User: The target is 1,4-dihydroxy-2-naphthoyl-CoA hydrolase from Cyanophyceae.

Target sequence: MSFTYHRTIRFSDTDAAGVVYFANVLSICHEAYEASLAASGINLQSFFTNSAVAIPIIHASVDFLRPMLCGDSIIILLTPQPLSEHQFEIAYQIIAASSEQSLAKAMTRHVCIAPSTRKKIQLPDELAQWLC

Starting minibinder: GGPSVTITIRVEDNRISATIDVDNYDDDDKFRKLAAEALRKAIEEVKDKLSDAQLELLTKSIKRFLRLFLQ

Predicted starting complex, target first:
């Protein structure tokens, strides 16, 4: 169910203030999502370039609790949850690897659509297996 | 309802939180217009709580993330 992603904060993740800012947290969480899909055997290139299926984000939230600095070792705990045949959510907990202190929390909600019609469609079998 | 984009930013003490909601998304041009207006409104509501540099970083960061909603 849960996936654990280890990551060191890079200089390129920080901005002029030297900290990871709000939207970069969500981008780093998307890295963890991609890693989780790949770990389950999903080919990321074919998954994200599929012309018959798209899985856009329709909701995102972030609580930015403590700053992250270049060189920090963090752990992202990713917990996917199905909502329907068409939708799922991912909960993210971002913690400091050394202290287990909570640094941020995030959530995204995703819907499966046919790009040509933009109508909701059933989640592909490989994604349904990943949600298990 | 119809298509909507809502962006809420809260600044409390040393914490920033944000929520982005997209309902009834139906094409990229409509999304871009709605997202730009929602971002402008959200930034306006917090501009007195943040420096100009923070506002610029926040705006750029949210714009970058909004591209993940485009498909």
């Amino acid at each position: 169910m849960s996936f654990t992603y280890h990551r060191t904060i890079r200089f390129s993740d920080t901005d002029a203030a030297g900290v990871v800012y709000f939207a970069n947290v969500l981008s780093i969480c998307h890295e963890a999502y991609e890693a989780s899909l790949a770990a389950s055997g999903i080919n990321l290139q074919s998954f994200f370039t599929n012309s018959a299926v798209a899985i856009p984000i329709i909701h995102a939230s972030v609580d930015f609790l403590r700053p992250m600095l270049c060189g920090d070792s963090i752990i992202i705990l990713l917990t996917p949850q199905p909502l329907s045949e068409h939708q799922f959510e991912i909960a993210y907990q971002i913690i400091a690897a050394s202290s287990e202190q909570s640094l941020a929390k995030a959530m995204t909600r995703h819907v499966c659509i046919a790009p040509s019609t933009r109508k909701k469609i059933q989640l592909p079998d490989e994604l349904a297996q990943w949600l298990c | 309802g119809g298509p909507s984009v809502t962006i809420t930013i809260r600044v409390e003490d040393n914490r920033i939180s944000a929520t982005i909601d997209v309902d009834n998304y139906d094409d990229d041009d409509k999304f871009r217009k709605l997202a730009a207006e929602a971002l402008r409104k959200a930034i306006e509501e917090v501009k007195d709580k943040l420096s100009d540099a923070q506002l610029e970083l926040l705006t750029k960061s949210i714009k970058r993330f909004l591209r993940l909603f485009l498909q």

Advisor: Every structure and binding outcome discussed here is computed, not measured.

User: Binder strand residue T19 rests against target S61. Any binding benefit from T to S at position 19?

Advisor: No predicted benefit, no harm. Serine still meets S61, and binder Q71 picks up target F48, so the methyl group seems dispensable. The parent sequence stays, since only an improvement replaces it.

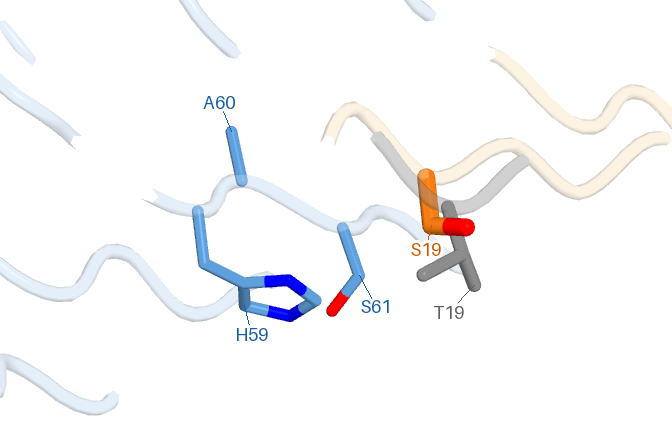
T to S at position 19 near target H59, A60 and S61, with the old side chain gray, the new orange and the target blue. Only one of the repeated predictions is pictured each time, with dashes for its possible hydrogen bonds; the text goes by what most predictions agree on, which may be fewer bonds.

User: Q54, in the binder's second helix, grazes target Y21. How does Q to W at position 54 rank?

Advisor: Level with the parent sequence in predicted binding. Tryptophan lies against Y21, and binder R15 and K60 reach target L65 and D15 respectively, without evident advantage.

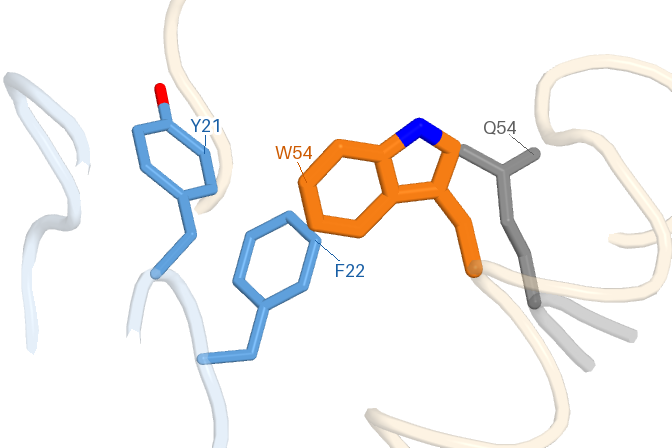
Q to W at position 54, beside target Y21 and F22.

User: Binder I20 hydrogen-bonds through its backbone to target H59 and A60, while L58 contacts target Y21 and F22. Does a mutant with I to Q at position 20 and L to A at position 58 bind less or more avidly?

Advisor: Far less avidly, by prediction, and no reliable pose emerges. A polar strand residue and a shortened helix residue may both deplete hydrophobic packing, but their effects cannot be separated.

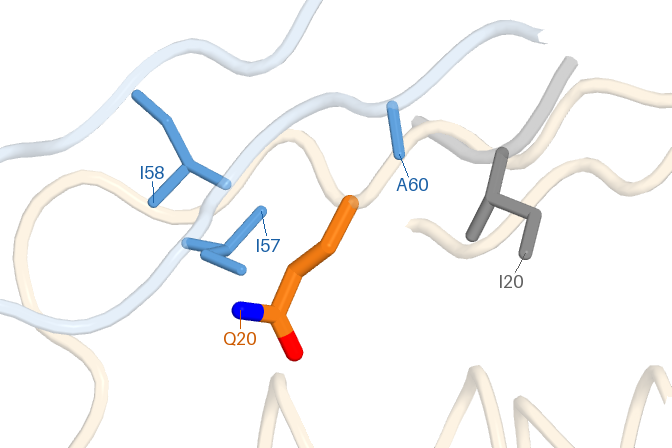
I to Q at position 20, overlaid on the parent pose near target I57, I58 and A60.

User: Binder A18 touches target F22 and pairs backbones with V62, as binder I20 does with A60. Any benefit from A to Q at position 18 plus I to W at position 20?

Advisor: None; the pair is a predicted liability. Its placement is uncertain, though the larger side chains might crowd the paired strands.

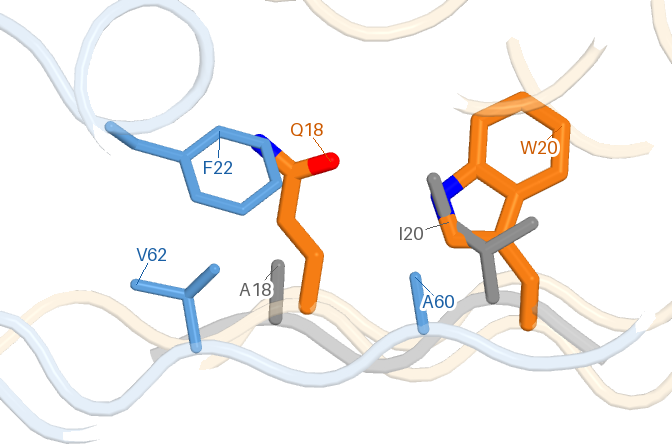
A to Q at position 18 and I to W at position 20, overlaid on the parent pose near target F22, A60 and V62.

User: Returning to binder Q54 and its faint contact with target Y21, where does Q to E at position 54 rank?

Advisor: Level, as modelled. Glutamate leans on Y21 and its backbone hydrogen-bonds to it, while binder F69 loses target H59. The changes may offset each other.

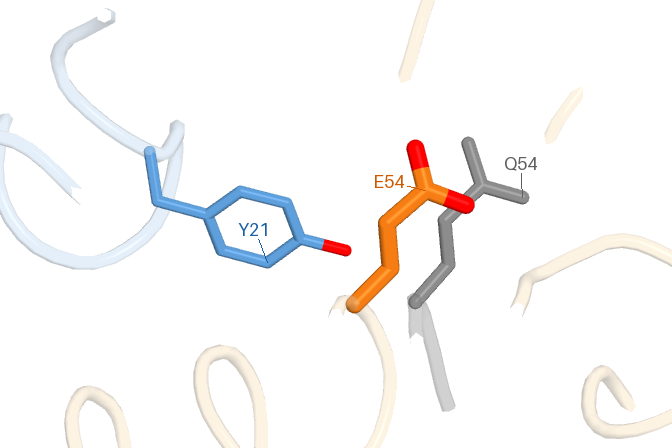
Q to E at position 54, beside target Y21.

User: Binder strand residue S17 lies against target D63. Is binding weaker or stronger with S to K at position 17?

Advisor: About equal, in the prediction. Lysine only brushes target V62 and D63, forming no salt bridge, and binder F69 loses target H59.

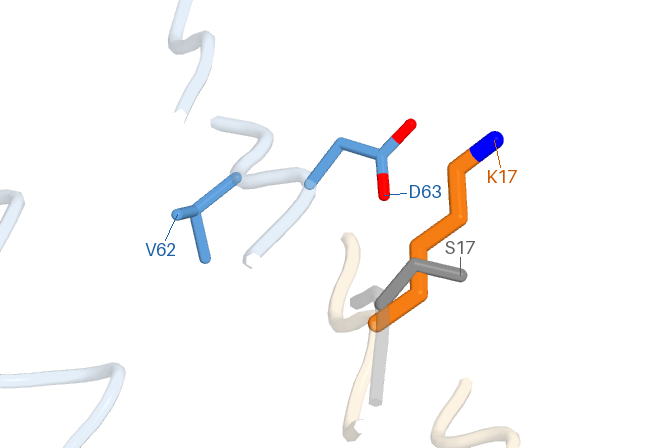
S to K at position 17, near target V62 and D63.

User: Does replacing that same serine, S to M at position 17, help?

Advisor: No gain or harm is expected. Methionine finds no stable partner, suggesting this side chain matters little. Elsewhere, the backbone of binder Y25 bonds to target R118.

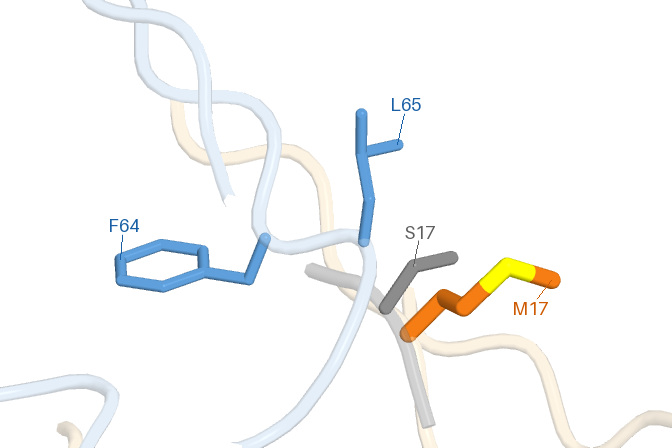
S to M at position 17 near target F64 and L65, with the old binder overlaid on the new pose.

User: Binder D21 touches and hydrogen-bonds to target H59, and D28, in the first helix, forms a salt bridge with target R118. How does D to S at position 21 with D to V at position 28 rank?

Advisor: Level in computed binding. Serine keeps the hydrogen bond, valine rests on R118, and binder Y25 gains target I58, V111 and I113. New packing may compensate for the lost bridge.

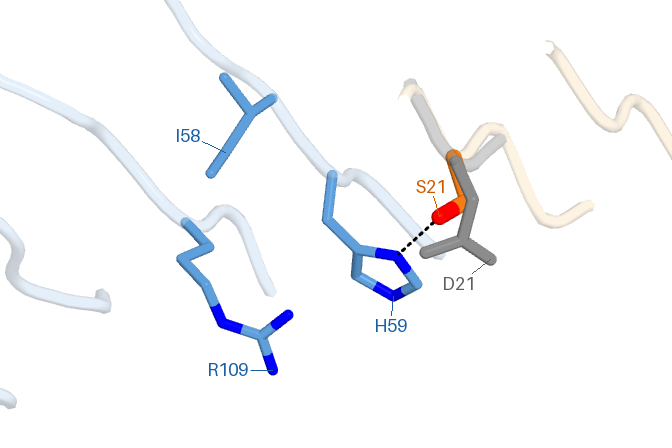
D to S at position 21, near target I58, H59 and R109.

User: Binder loop residue Y25 sits against target R118. Does Y to G at position 25 make binding less or more avid?

Advisor: Less avid, by prediction. Glycine's backbone bonds to R118, but the ring is gone, and binder F69 loses target H59. Lost packing or a floppier loop could be responsible.

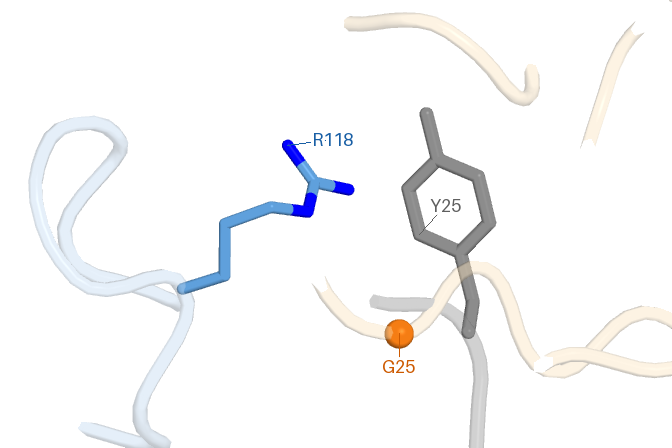
Y to G at position 25, beside target R118.

User: Binder I20 bonds to target H59 and A60, and second-helix F69 covers target I57, I58 and H59. Any benefit from I to V at position 20 with F to I at position 69?

Advisor: None; predicted binding suffers. Valine retains only the A60 backbone bond, and isoleucine reaches only I57. Smaller side chains probably fill the interface less well, though neither can be blamed individually.

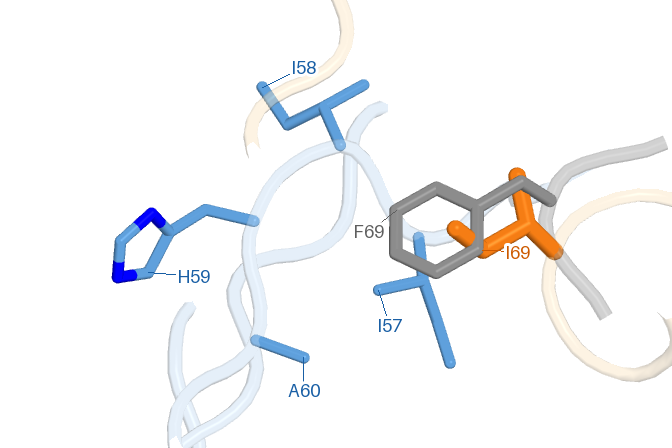
F to I at position 69, near target I57, I58, H59 and A60.

User: L57, in the binder's second helix, contacts target D15. Where does L to S at position 57 rank?

Advisor: Above the parent sequence in predicted binding, so it is carried forward. Serine hydrogen-bonds to D15 and touches target Y21, although binder F69 loses target H59. A hydroxyl likely suits the carboxylate better than a hydrocarbon does.

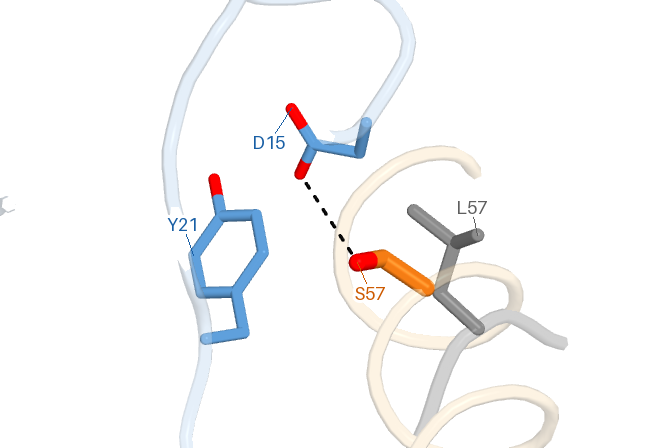
L to S at position 57, beside target D15 and Y21.

User: Binder K30, in the first helix, has no lasting target contact. Does K to E at position 30 weaken or strengthen binding?

Advisor: Neither, as modelled. Binder Q71 gains target P56, but glutamate also lacks a partner, probably lying too far away to matter.

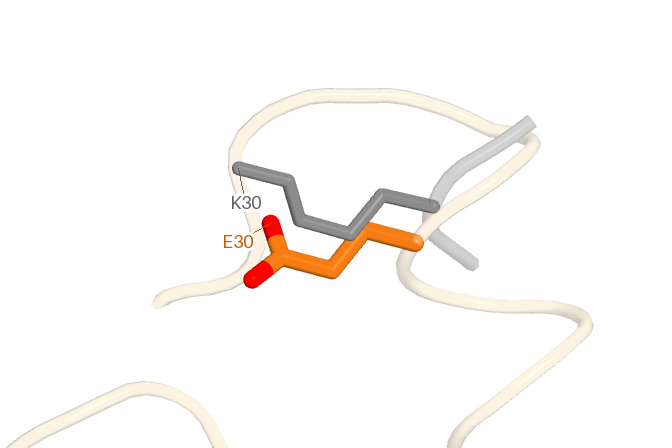
K to E at position 30, with no target residue close enough to draw.

User: Binder I20 pairs backbones with target A60. Any benefit from I to M at position 20?

Advisor: No predicted benefit or cost. The bond persists, and binder T19 and Q71 gain target S61 and P56 respectively. Flexible, hydrophobic methionine seems an adequate stand-in.

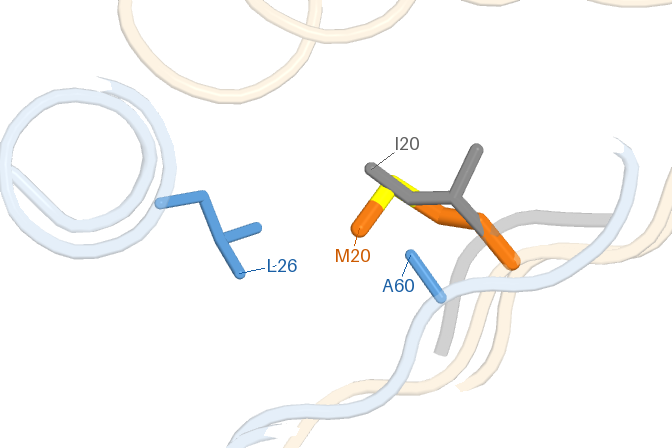
I to M at position 20, near target L26 and A60.

User: L68, in the binder's second helix, touches target H30. How does L to Y at position 68 rank?

Advisor: Higher in computed binding, and it joins S57 in the parent sequence. Tyrosine keeps H30 and adds packing and a backbone bond with target I57. Binder I16 gains target F64, while binder S57 gains target F22 and A23. The larger ring plausibly seats the helix better.

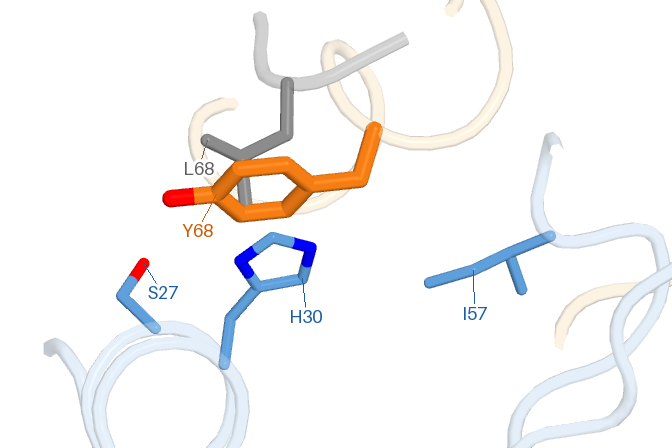
L to Y at position 68, near target S27, H30 and I57.

User: Binder Y25 rests on target R118, while second-helix K60 has no steady partner. Does a mutant with Y to R at position 25 and K to R at position 60 bind less or more avidly?

Advisor: More avidly, by prediction, so both substitutions are kept. R25 bonds through its backbone to R118 despite their like charges, and R60 meets target D15. Binder Y68 gains target S27 and binder Q71 bonds to R118, while hydrogen bonds to target A23 and I57 disappear. Arginine beside acidic D15 may help, but neither substitution is tested alone.

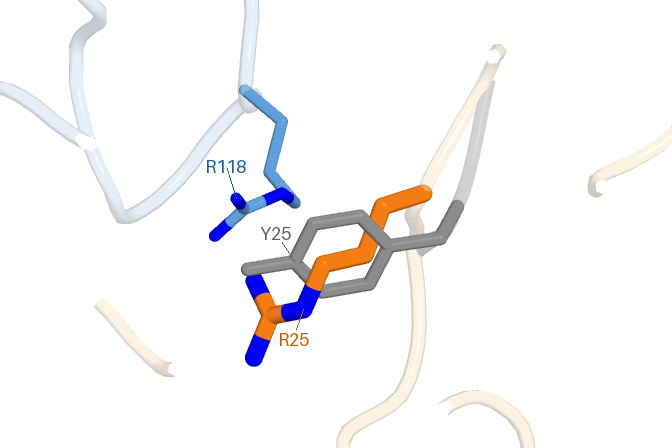
Y to R at position 25, beside target R118.

User: Binder loop residue N14 has no stable contact, and helix residue S61 skims target F22 through V25. Any benefit from N to H at position 14 with S to T at position 61?

Advisor: None; this mutant is a predicted liability. Histidine grazes target F64 and L65, threonine presses on target N24, and binder S57 loses its packing against target D15. The extra methyl might displace the helix, though histidine could also contribute.

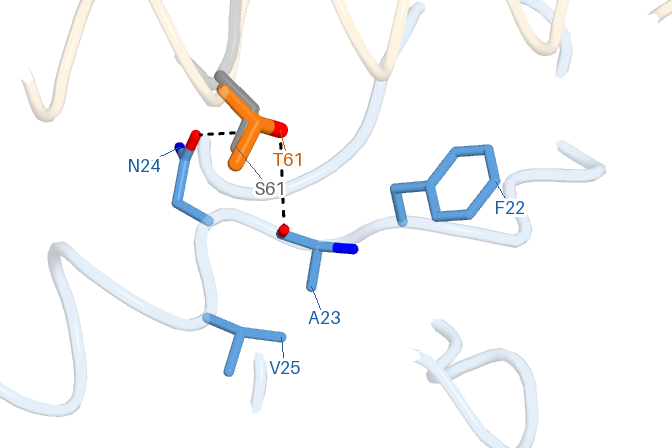
S to T at position 61, near target F22, A23, N24 and V25.

User: Which design is best overall, and what does this target want?

Advisor: The best carries S57, Y68, R25 and R60: GGPSVTITIRVEDNRISATIDVDNRDDDDKFRKLAAEALRKAIEEVKDKLSDAQLESLTRSIKRFLRYFLQ

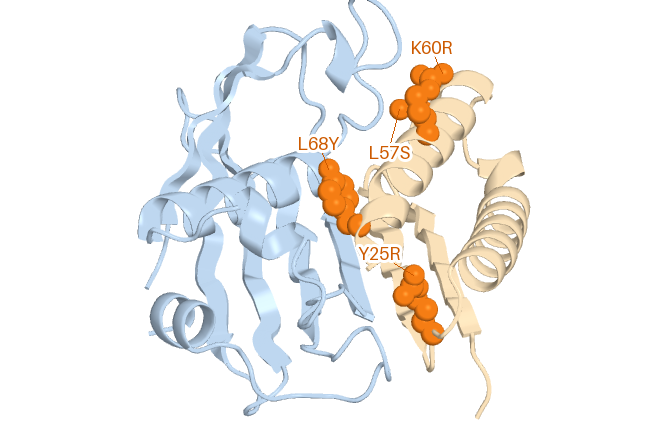
The final complex, with the target pale blue, the binder pale orange and substituted side chains as orange spheres.

Its predicted binding is far better than the starting design's, with a confidently modelled interface.

The predictions favor a binder strand whose I16, A18, I20 and V22 pair backbones with target F64, V62, A60 and I58. Position 20 accepts isoleucine or methionine, while 17 and 19 tolerate the substitutions tried. On the binder's helix, they favor hydrophobic L58 against target F22, and aromatic F65, Y68 and F69 over target L26, H30, I57 and I58. Near target D15, they favor a small hydrogen-bonding residue at 57 and possibly arginine at 60.

They disfavor glycine at binder position 25, where tyrosine or arginine serves beside target R118. The other cautions come from paired substitutions only: avoid enlarging 18 and 20 together, making 20 polar while trimming 58, shrinking 20 and 69 together, or combining histidine at 14 with threonine at 61.